Q: The target is a nucleotide-binding universal stress UspA family protein from Pseudomonadota.

Target sequence: MFRNILLPVNLTEGPHSPRALEAALEYARRDGAHLYVLEVLPDYGLPVVASFFPPEARAAAVRETEQQLADFVRRHVPEGVAVTAVVREGRPYEQILEEAGRHRIDLIVIPSRHMGTMEGFLLGSTAEKVVRHARCSVLVVRD

Starting minibinder: MTEAERALLEEIYRRFPGERPLLEAARAKGVRVIPSRDPRYPDTYILRIYPPDGSEPPNLTLYLL

Predicted structure:
Amino acid sequence: MFRNILLPVNLTEGPHSPRALEAALEYARRDGAHLYVLEVLPDYGLPVVASFFPPEARAAAVRETEQQLADFVRRHVPEGVAVTAVVREGRPYEQILEEAGRHRIDLIVIPSRHMGTMEGFLLGSTAEKVVRHARCSVLVVRD
Amino acid sequence: MTEAERALLEEIYRRFPGERPLLEAARAKGVRVIPSRDPRYPDTYILRIYPPDGSEPPNLTLYLL
């Protein structure tokens, strides 16, 4: 049913969402889908943030993130699941949607909540924007 | 689940038959699956999936296109 599944992660800001990973793996096993694990290094679309880091430092950060993501995939994705790890820079929701187009993703699996002081159970801004703008199915996982 | 919701769930299962085995197994364990249409996008179905203990909000929400 689903052939290409996208799982955004944010390993640099804290622990991964174990429930979102488990859900993505369950669908990947069910359908024999290819799993794409995406980490976005946020620059929040602000040129001033990007300008604080020389190109060499940005490249080193990307390489370190790629290594962390490769290690994560090795530890958590079973060998029977076809998987590709990807690192991008930019606004998370924009990069998620752009990556979904690159790989013809038909399911995005995304966690619904960031840490905060609000008592409401609102979608985080990234998840809300993805649901609003995605051209494929989206599974929102609350952790 | 209302009769209308039950009919909508069967419609979703006809269009997305891969969802039936997984979701019916979950429902047999007490998981609630509440279907609706997205009011903004009438071709989009929403499945809100709640744990057996009845807690809110749903722990999974599936937007099917």
């Amino acid at each position: 049913m689903f052939r290409n599944i996208l799982l955004p992660v944010n390993l640099t800001e804290g622990p991964h969402s174990p429930r979102a990973l488990e859900a993505a793996l369950e669908y990947a096993r069910r359908d024999g889908a290819h799993l794409y694990v995406l980490e976005v290094l946020p620059d929040y679309g602000l040129p001033v943030v990007a300008s604080f880091f020389p190109p060499e430092a940005r490249a080193a950060a990307v390489r370190e993130t790629e290594q962390q993501l490769a290690d994560f995939v090795r530890r958590h994705v079973p060998e029977g699941v076809a998987v590709t790890a990807v690192v991008r820079e930019g606004r998370p929701y924009e990069q998620i949607l752009e990556e979904a187009g690159r790989h013809r993703i038909d399911l995005i699996v995304i966690p619904s909540r960031h840490m905060g002081t609000m008592e409401g159970f609102l979608l985080g801004s990234t998840a809300e924007k993805v649901v609003r703008h995605a051209r494929c199915s989206v599974l929102v996982v609350r952790d | 689940m209302t009769e209308a919701e039950r009919a909508l769930l069967e419609e979703i299962y006809r269009r997305f038959p891969g969802e039936r085995p997984l979701l019916e197994a979950a429902r047999a364990k007490g998981v609630r699956v509440i279907p609706s249409r997205d009011p903004r996008y009438p071709d989009t179905y929403i499945l809100r999936i709640y744990p057996p203990d009845g807690s809110e909000p749903p722990n999974l929400t599936l937007y099917l296109l």

A: All structures and binding effects here are computational predictions, with no experimental measurements behind them.

Q: True or false: Glu19Tyr, in the binder's second helix, weakens predicted binding.

A: True, and by a lot. Glu19 forms a salt bridge with the target's Arg30 and a hydrogen bond to its Tyr27. Tyrosine is bulky and uncharged, so it cannot replace that ion pair, and the variant has no reliable placement on the target.

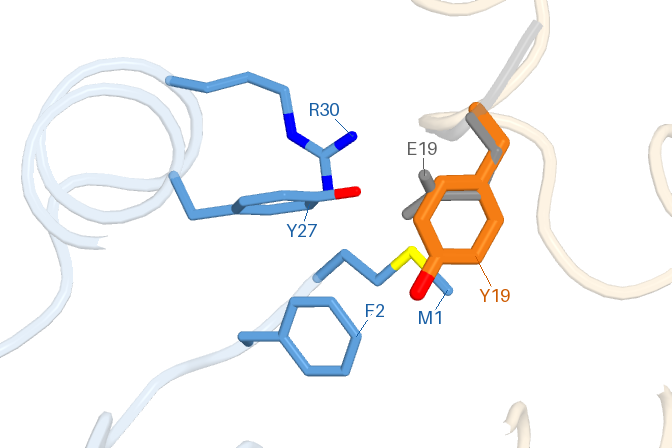
Glu19Tyr overlaid on the parent's pose near target Tyr27 and Arg30, with the old side chain gray, the new one orange and target residues blue. In every panel, a dashed line is a polar contact in that particular model; the description keeps to bonds found in a majority of the models.

Q: I'm deciding whether to order Glu19Ile. Does it bind better or worse than the parent, the best design so far?

A: Much worse, by prediction. Isoleucine touches the target's Met1 but loses both polar interactions. A hydrophobic contact seems a poor exchange for them.

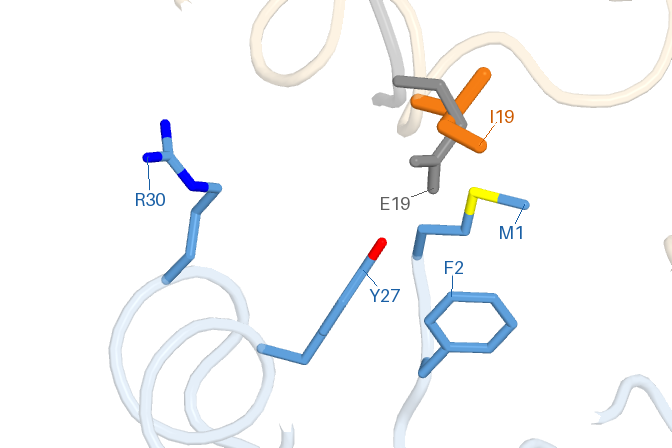
Glu19Ile with target Met1, Tyr27 and Arg30.

Q: Tell me whether Leu62Pro, in the binder's third strand, affects binding.

A: It seems to: predicted binding falls sharply. Leu62 rests against the target's Leu139, and its neighbors pair backbone to backbone with a target strand. Proline lacks an amide hydrogen and restricts the backbone, so it probably disrupts this pairing. No dependable binding arrangement emerges.

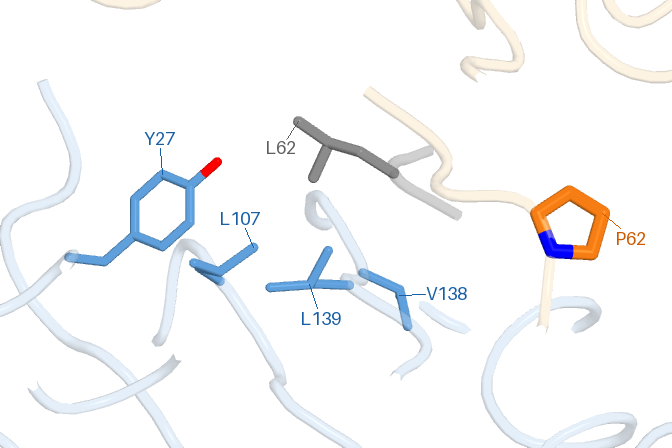
Leu62Pro overlaid on the parent's pose, near target Val138 and Leu139.

Q: True or false: Tyr63Thr, next along that strand, makes a weaker binder.

A: True, it is predicted to be far weaker. Tyr63 covers the target's Val131, Val138 and Val140 and hydrogen-bonds to Val138 through the backbone. Threonine is likely too small to cover these valines, and the variant's position on the target becomes uncertain.

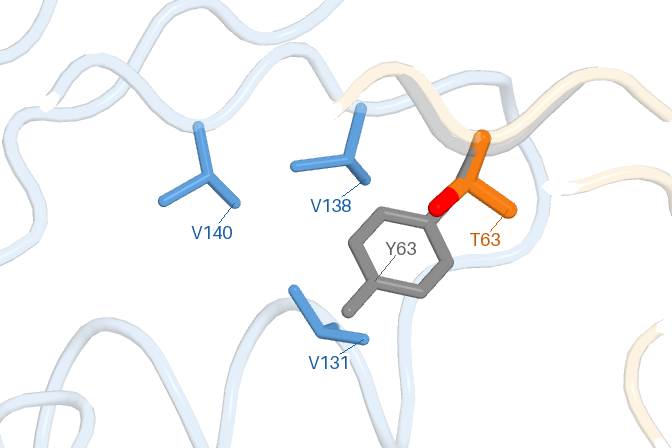
Tyr63Thr overlaid on the parent's pose, with target Val131, Val138 and Val140.

Q: Would Glu19Asp bind better or worse than the parent?

A: Worse; computed binding drops steeply, with no trustworthy docked structure. Aspartate keeps the charge but is one carbon shorter, which suggests that reaching the target's Tyr27 and Arg30 takes glutamate's full length.

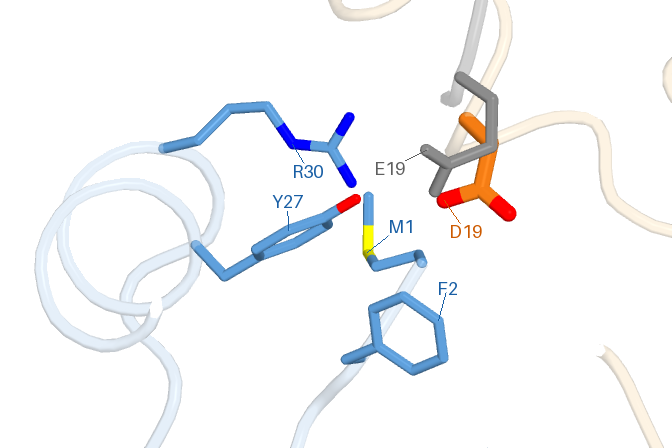
Glu19Asp with target Tyr27 and Arg30.

Q: Does Leu64Ile, in the third strand, affect binding?

A: It appears to: predicted binding is much weaker, and the complex is poorly defined. Leu64 only grazes the target's Phe2 and Ser137, so its contacts don't explain the loss. The starting design remains the parent.

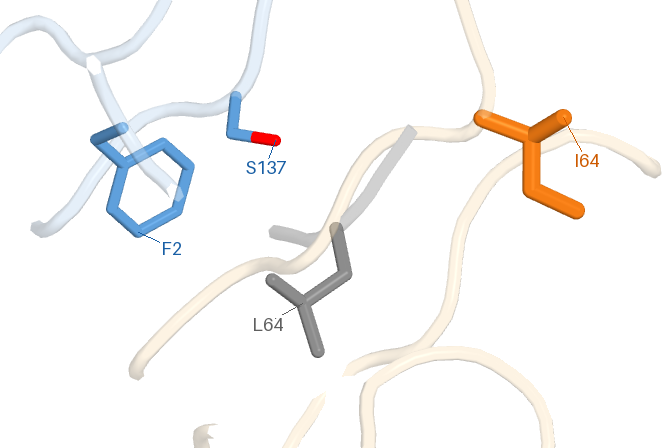
Leu64Ile overlaid on the parent's pose, near target Phe2 and Ser137.

Q: True or false: Tyr63Phe weakens binding.

A: False, it is predicted to bind more strongly. The ring keeps the target's Val131 and Val140 and the backbone bond to Val138, though it no longer leans on Val138. Elsewhere, binder Tyr41 meets target Val131, binder Pro57 and Pro58 meet target Met115, and binder Arg40 is no longer close to the like-charged target Arg132. The valine patch seems to prefer a large ring without a polar hydroxyl. This becomes the parent.

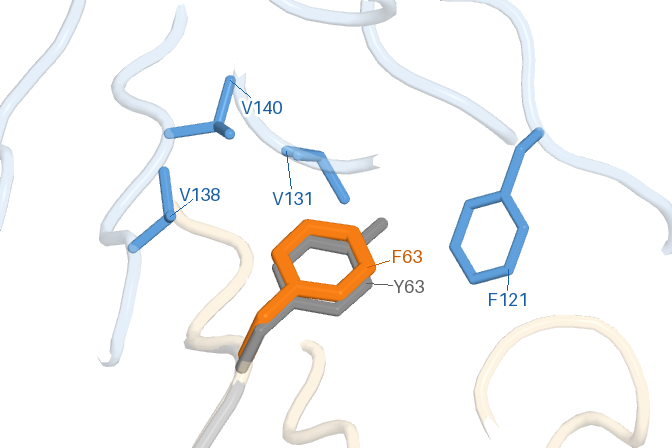
Tyr63Phe with target Phe121, Val131, Val138 and Val140.

Q: I'm considering Leu65Ala, at the binder's C-terminus. Better or worse than the parent?

A: Far worse in the prediction. Alanine keeps the backbone hydrogen bond to the target's Ser137 but loses leucine's contacts with Arg135 and Cys136. Binder Tyr41 also leaves target Val131. The leucine side chain probably holds down this end of the interface.

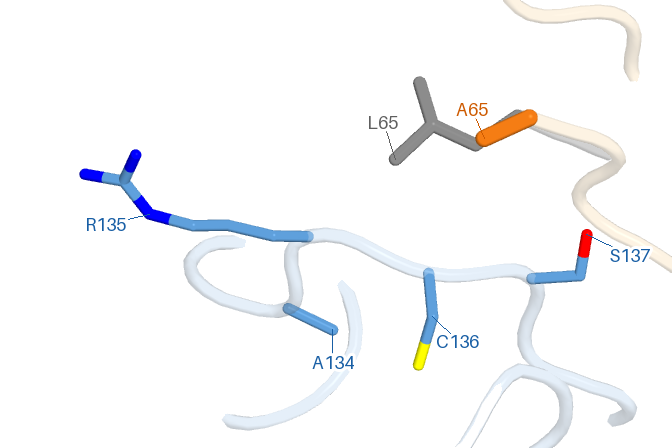
Leu65Ala with target Arg135, Cys136 and Ser137.

Q: Tell me whether Gly18Ile, in the second helix, affects binding.

A: It seems to: modelled binding weakens greatly. Gly18 makes a backbone hydrogen bond to the target's Arg30. With isoleucine, the binder adopts a different pose, where that residue touches the target's Thr12 and Ala61. A branched side chain may not fit the original arrangement.

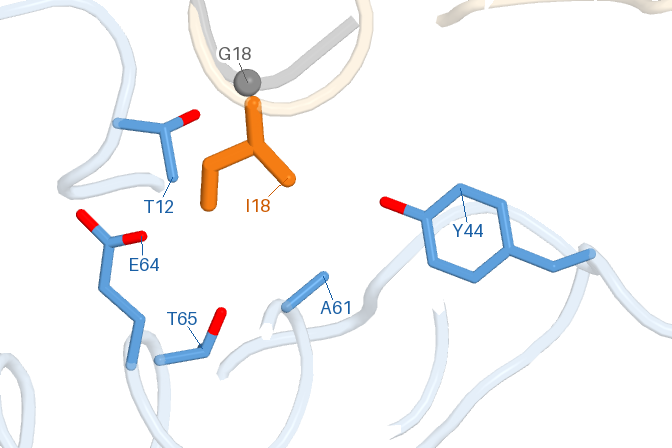
Gly18Ile near target Thr12 and Ala61, with the old binder overlaid on the new pose.

Q: True or false: Leu60Tyr, in the third strand, makes a weaker binder.

A: False, predicted binding improves. Tyrosine keeps leucine's contacts with the target's Leu139 and Val141 and also reaches its Arg19. An aromatic ring can lie against both aliphatic side chains and arginine. That apparently outweighs binder Arg40 returning near target Arg132 and binder Tyr41 leaving target Val131. This is the new parent.

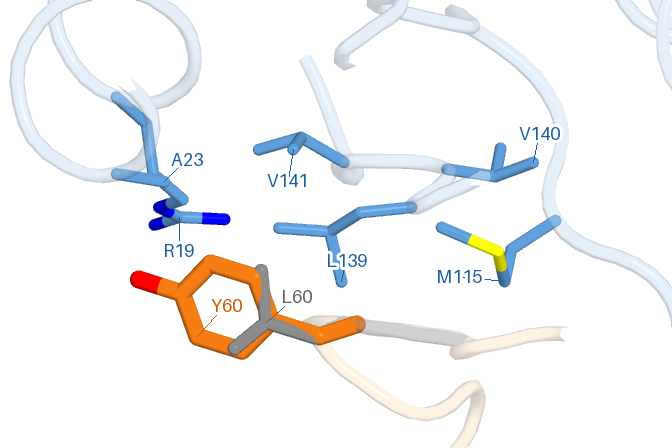
Leu60Tyr with target Arg19, Leu139 and Val141.

Q: If I order Tyr60Glu, should I expect better or worse binding?

A: Much worse, according to the prediction, which finds no convincing placement. Glutamate could in principle pair with the target's Arg19, but it removes the ring and brings a charge toward Leu139 and Val141. Hydrophobic cover seems to matter more here.

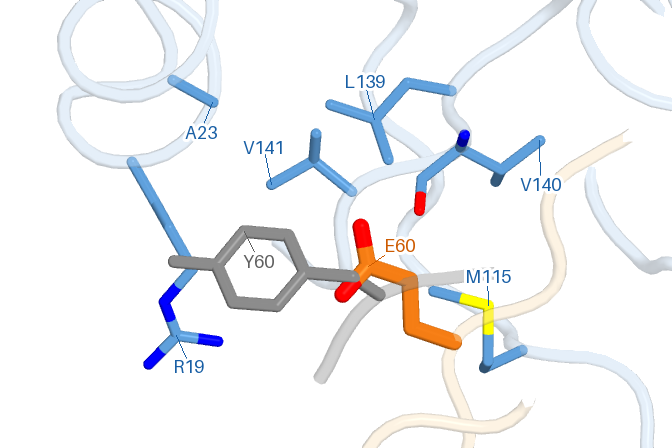
Tyr60Glu overlaid on the parent's pose, with target Arg19, Leu139 and Val141.

Q: Does the neighboring mutation Thr61Ile affect binding?

A: It seems to: computed binding improves. Thr61 contributes a backbone hydrogen bond with the target's Val140. Isoleucine keeps it and adds contacts with the target's Met115 and Phe121, likely because it retains threonine's strand-friendly branching while offering more nonpolar surface. Binder Tyr41, Ile46 and Phe63 also gain contacts with target Val131, Phe121 and Val138, respectively, while binder Pro58 leaves target Met115. This variant becomes the parent.

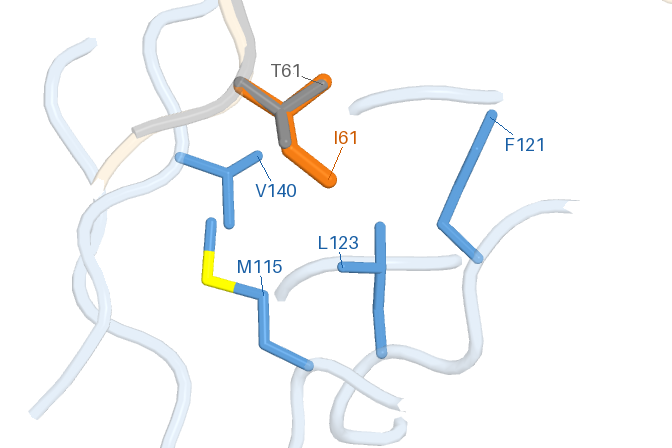
Thr61Ile with target Met115, Phe121 and Val140.

Q: True or false: Tyr41Ile, in a binder loop, weakens binding.

A: True, it is predicted to be weaker. Tyr41 lies against the target's Phe121 and Val131, whereas isoleucine only brushes Val131 and Arg132. Binder Phe63 also loses its side-chain contact with target Val138. The ring's reach seems useful here.

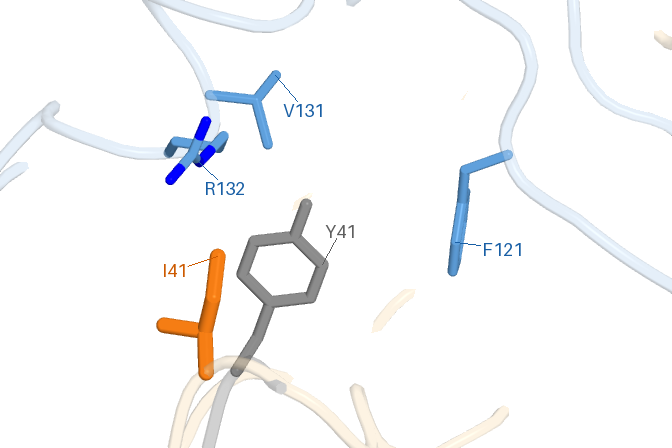
Tyr41Ile with target Phe121, Val131 and Arg132.

Q: How would Phe63Ser compare with the parent, better or worse?

A: Worse; expected binding drops sharply. Serine keeps the backbone bond to the target's Val138 but gives up the ring's contacts with Phe121, Val131, Val138 and Val140. As with threonine, a small polar residue probably leaves this patch uncovered.

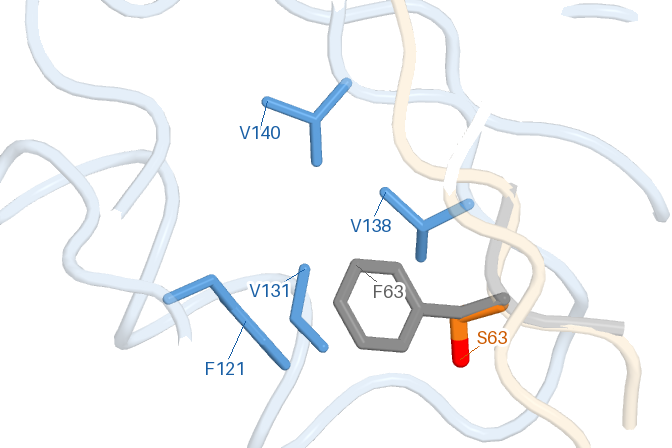
Phe63Ser with target Phe121, Val131, Val138 and Val140.

Q: Tell me whether Leu22Phe, in the second helix, affects binding.

A: It doesn't appear to in the prediction. Leu22 touches the target's Tyr27, and phenylalanine extends this to Glu26 and Arg30. However, the hydrogen bonds from binder Gly18 to target Arg30 and from binder Glu19 to target Tyr27 are lost. The changes may cancel, and the parent stays.

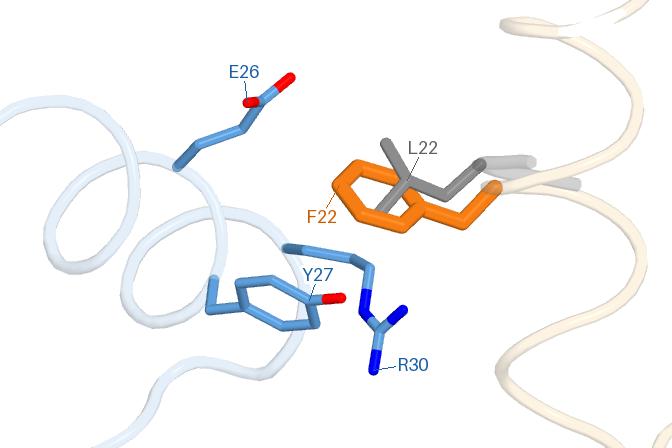
Leu22Phe with target Glu26, Tyr27 and Arg30.

Q: True or false: Glu56Asp, in the loop before the third strand, weakens binding.

A: False; predicted binding barely shifts. Aspartate keeps the contact with the target's Thr117 and adds a hydrogen bond to it. Binder Pro58 gains a backbone bond to target Arg142, while binder Ile46 loses target Phe121. Either acid seems acceptable, and the parent keeps glutamate.

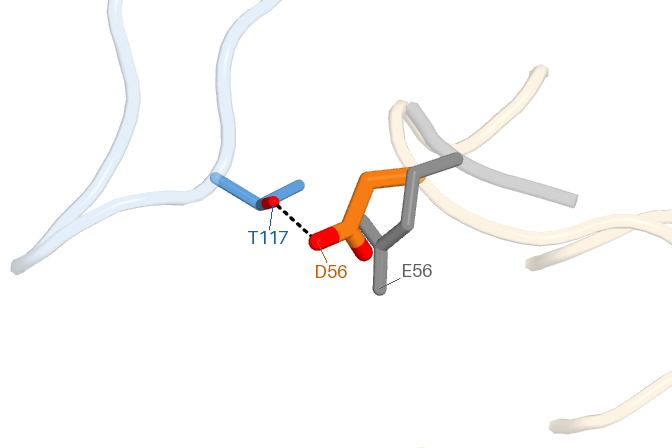
Glu56Asp with target Thr117.

Q: I'm weighing Glu19Lys. Better or worse than the parent?

A: Far worse, as modelled. Lysine touches the target's Phe2 in place of Tyr27 and Arg30, and the reversed charge presumably repels that arginine. Binder Gly18 also loses its bond to target Arg30. Binder Phe63 trades side-chain contact with target Val138 for Leu123, and binder Pro57 gains a backbone bond to target Arg142, but these evidently don't compensate.

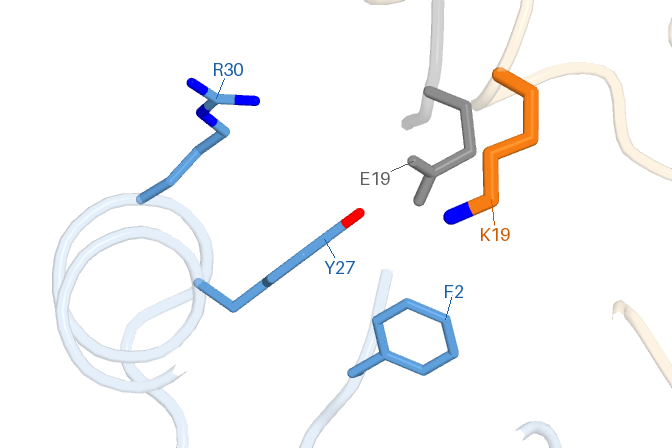
Glu19Lys with target Phe2, Tyr27 and Arg30.

Q: Does Pro57Glu, in the loop before the third strand, affect binding?

A: Apparently not; predicted binding is about the same. Glutamate keeps proline's contacts with the target's Met115 and Arg142 and adds a hydrogen bond to the Met115 backbone. Binder Tyr50 reaches target Met118, and binder Pro58 touches target Met115 and bonds to Arg142. The contacts don't explain why this brings no gain. The parent stays.

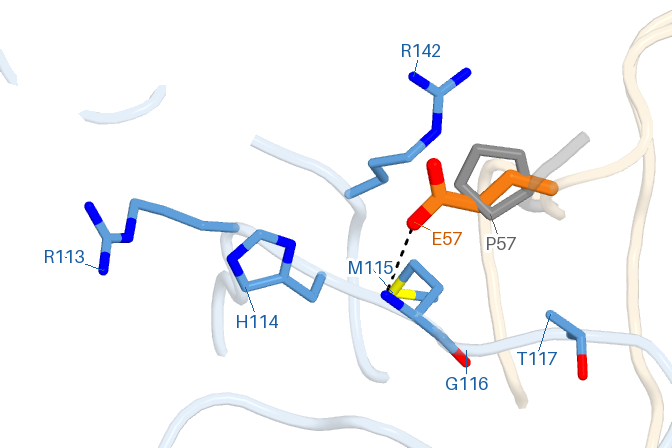
Pro57Glu with target Met115 and Arg142.

Q: Which design is best overall?

A: The one carrying Tyr63Phe, Leu60Tyr and Thr61Ile. It is predicted to bind far better than the start, with a confidently modelled interface.

Final sequence: MTEAERALLEEIYRRFPGERPLLEAARAKGVRVIPSRDPRYPDTYILRIYPPDGSEPPNYILFLL

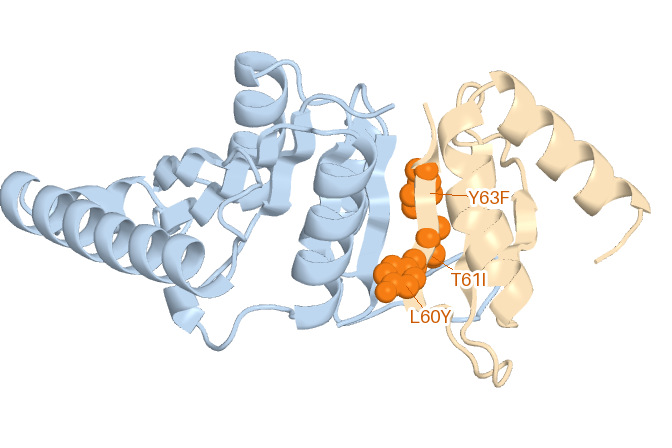
The whole final complex, with the target pale blue, the binder pale orange and the side chains that differ from the start as orange spheres.

Q: What does this target want from a binder?

A: The predictions favor a strand that pairs with the target's backbone at Val138, Val140 and Arg142, with large hydrophobic side chains on both faces. On one face, binder Tyr60 and Leu62 cover target Leu139, with the tyrosine also reaching Val141 and Arg19. On the other, binder Ile61 and Phe63, helped by Tyr41, cover target Met115, Phe121 and the valine patch. Binder Leu65 secures the end against target Arg135 and Cys136.

In the binder's helix, they favor glycine at 18 and glutamate at 19, whose charge and length suit the target's Arg30 and Tyr27. Binder positions 22, 56 and 57 tolerate the substitutions tried, though extra contacts there bring no clear predicted gain.

They argue against proline in the pairing strand, an acid at binder position 60, small side chains at 63 or 65, and isoleucine at 18, 41 or 64. Even conservative swaps such as Glu19Asp and Leu64Ile carry a large predicted cost.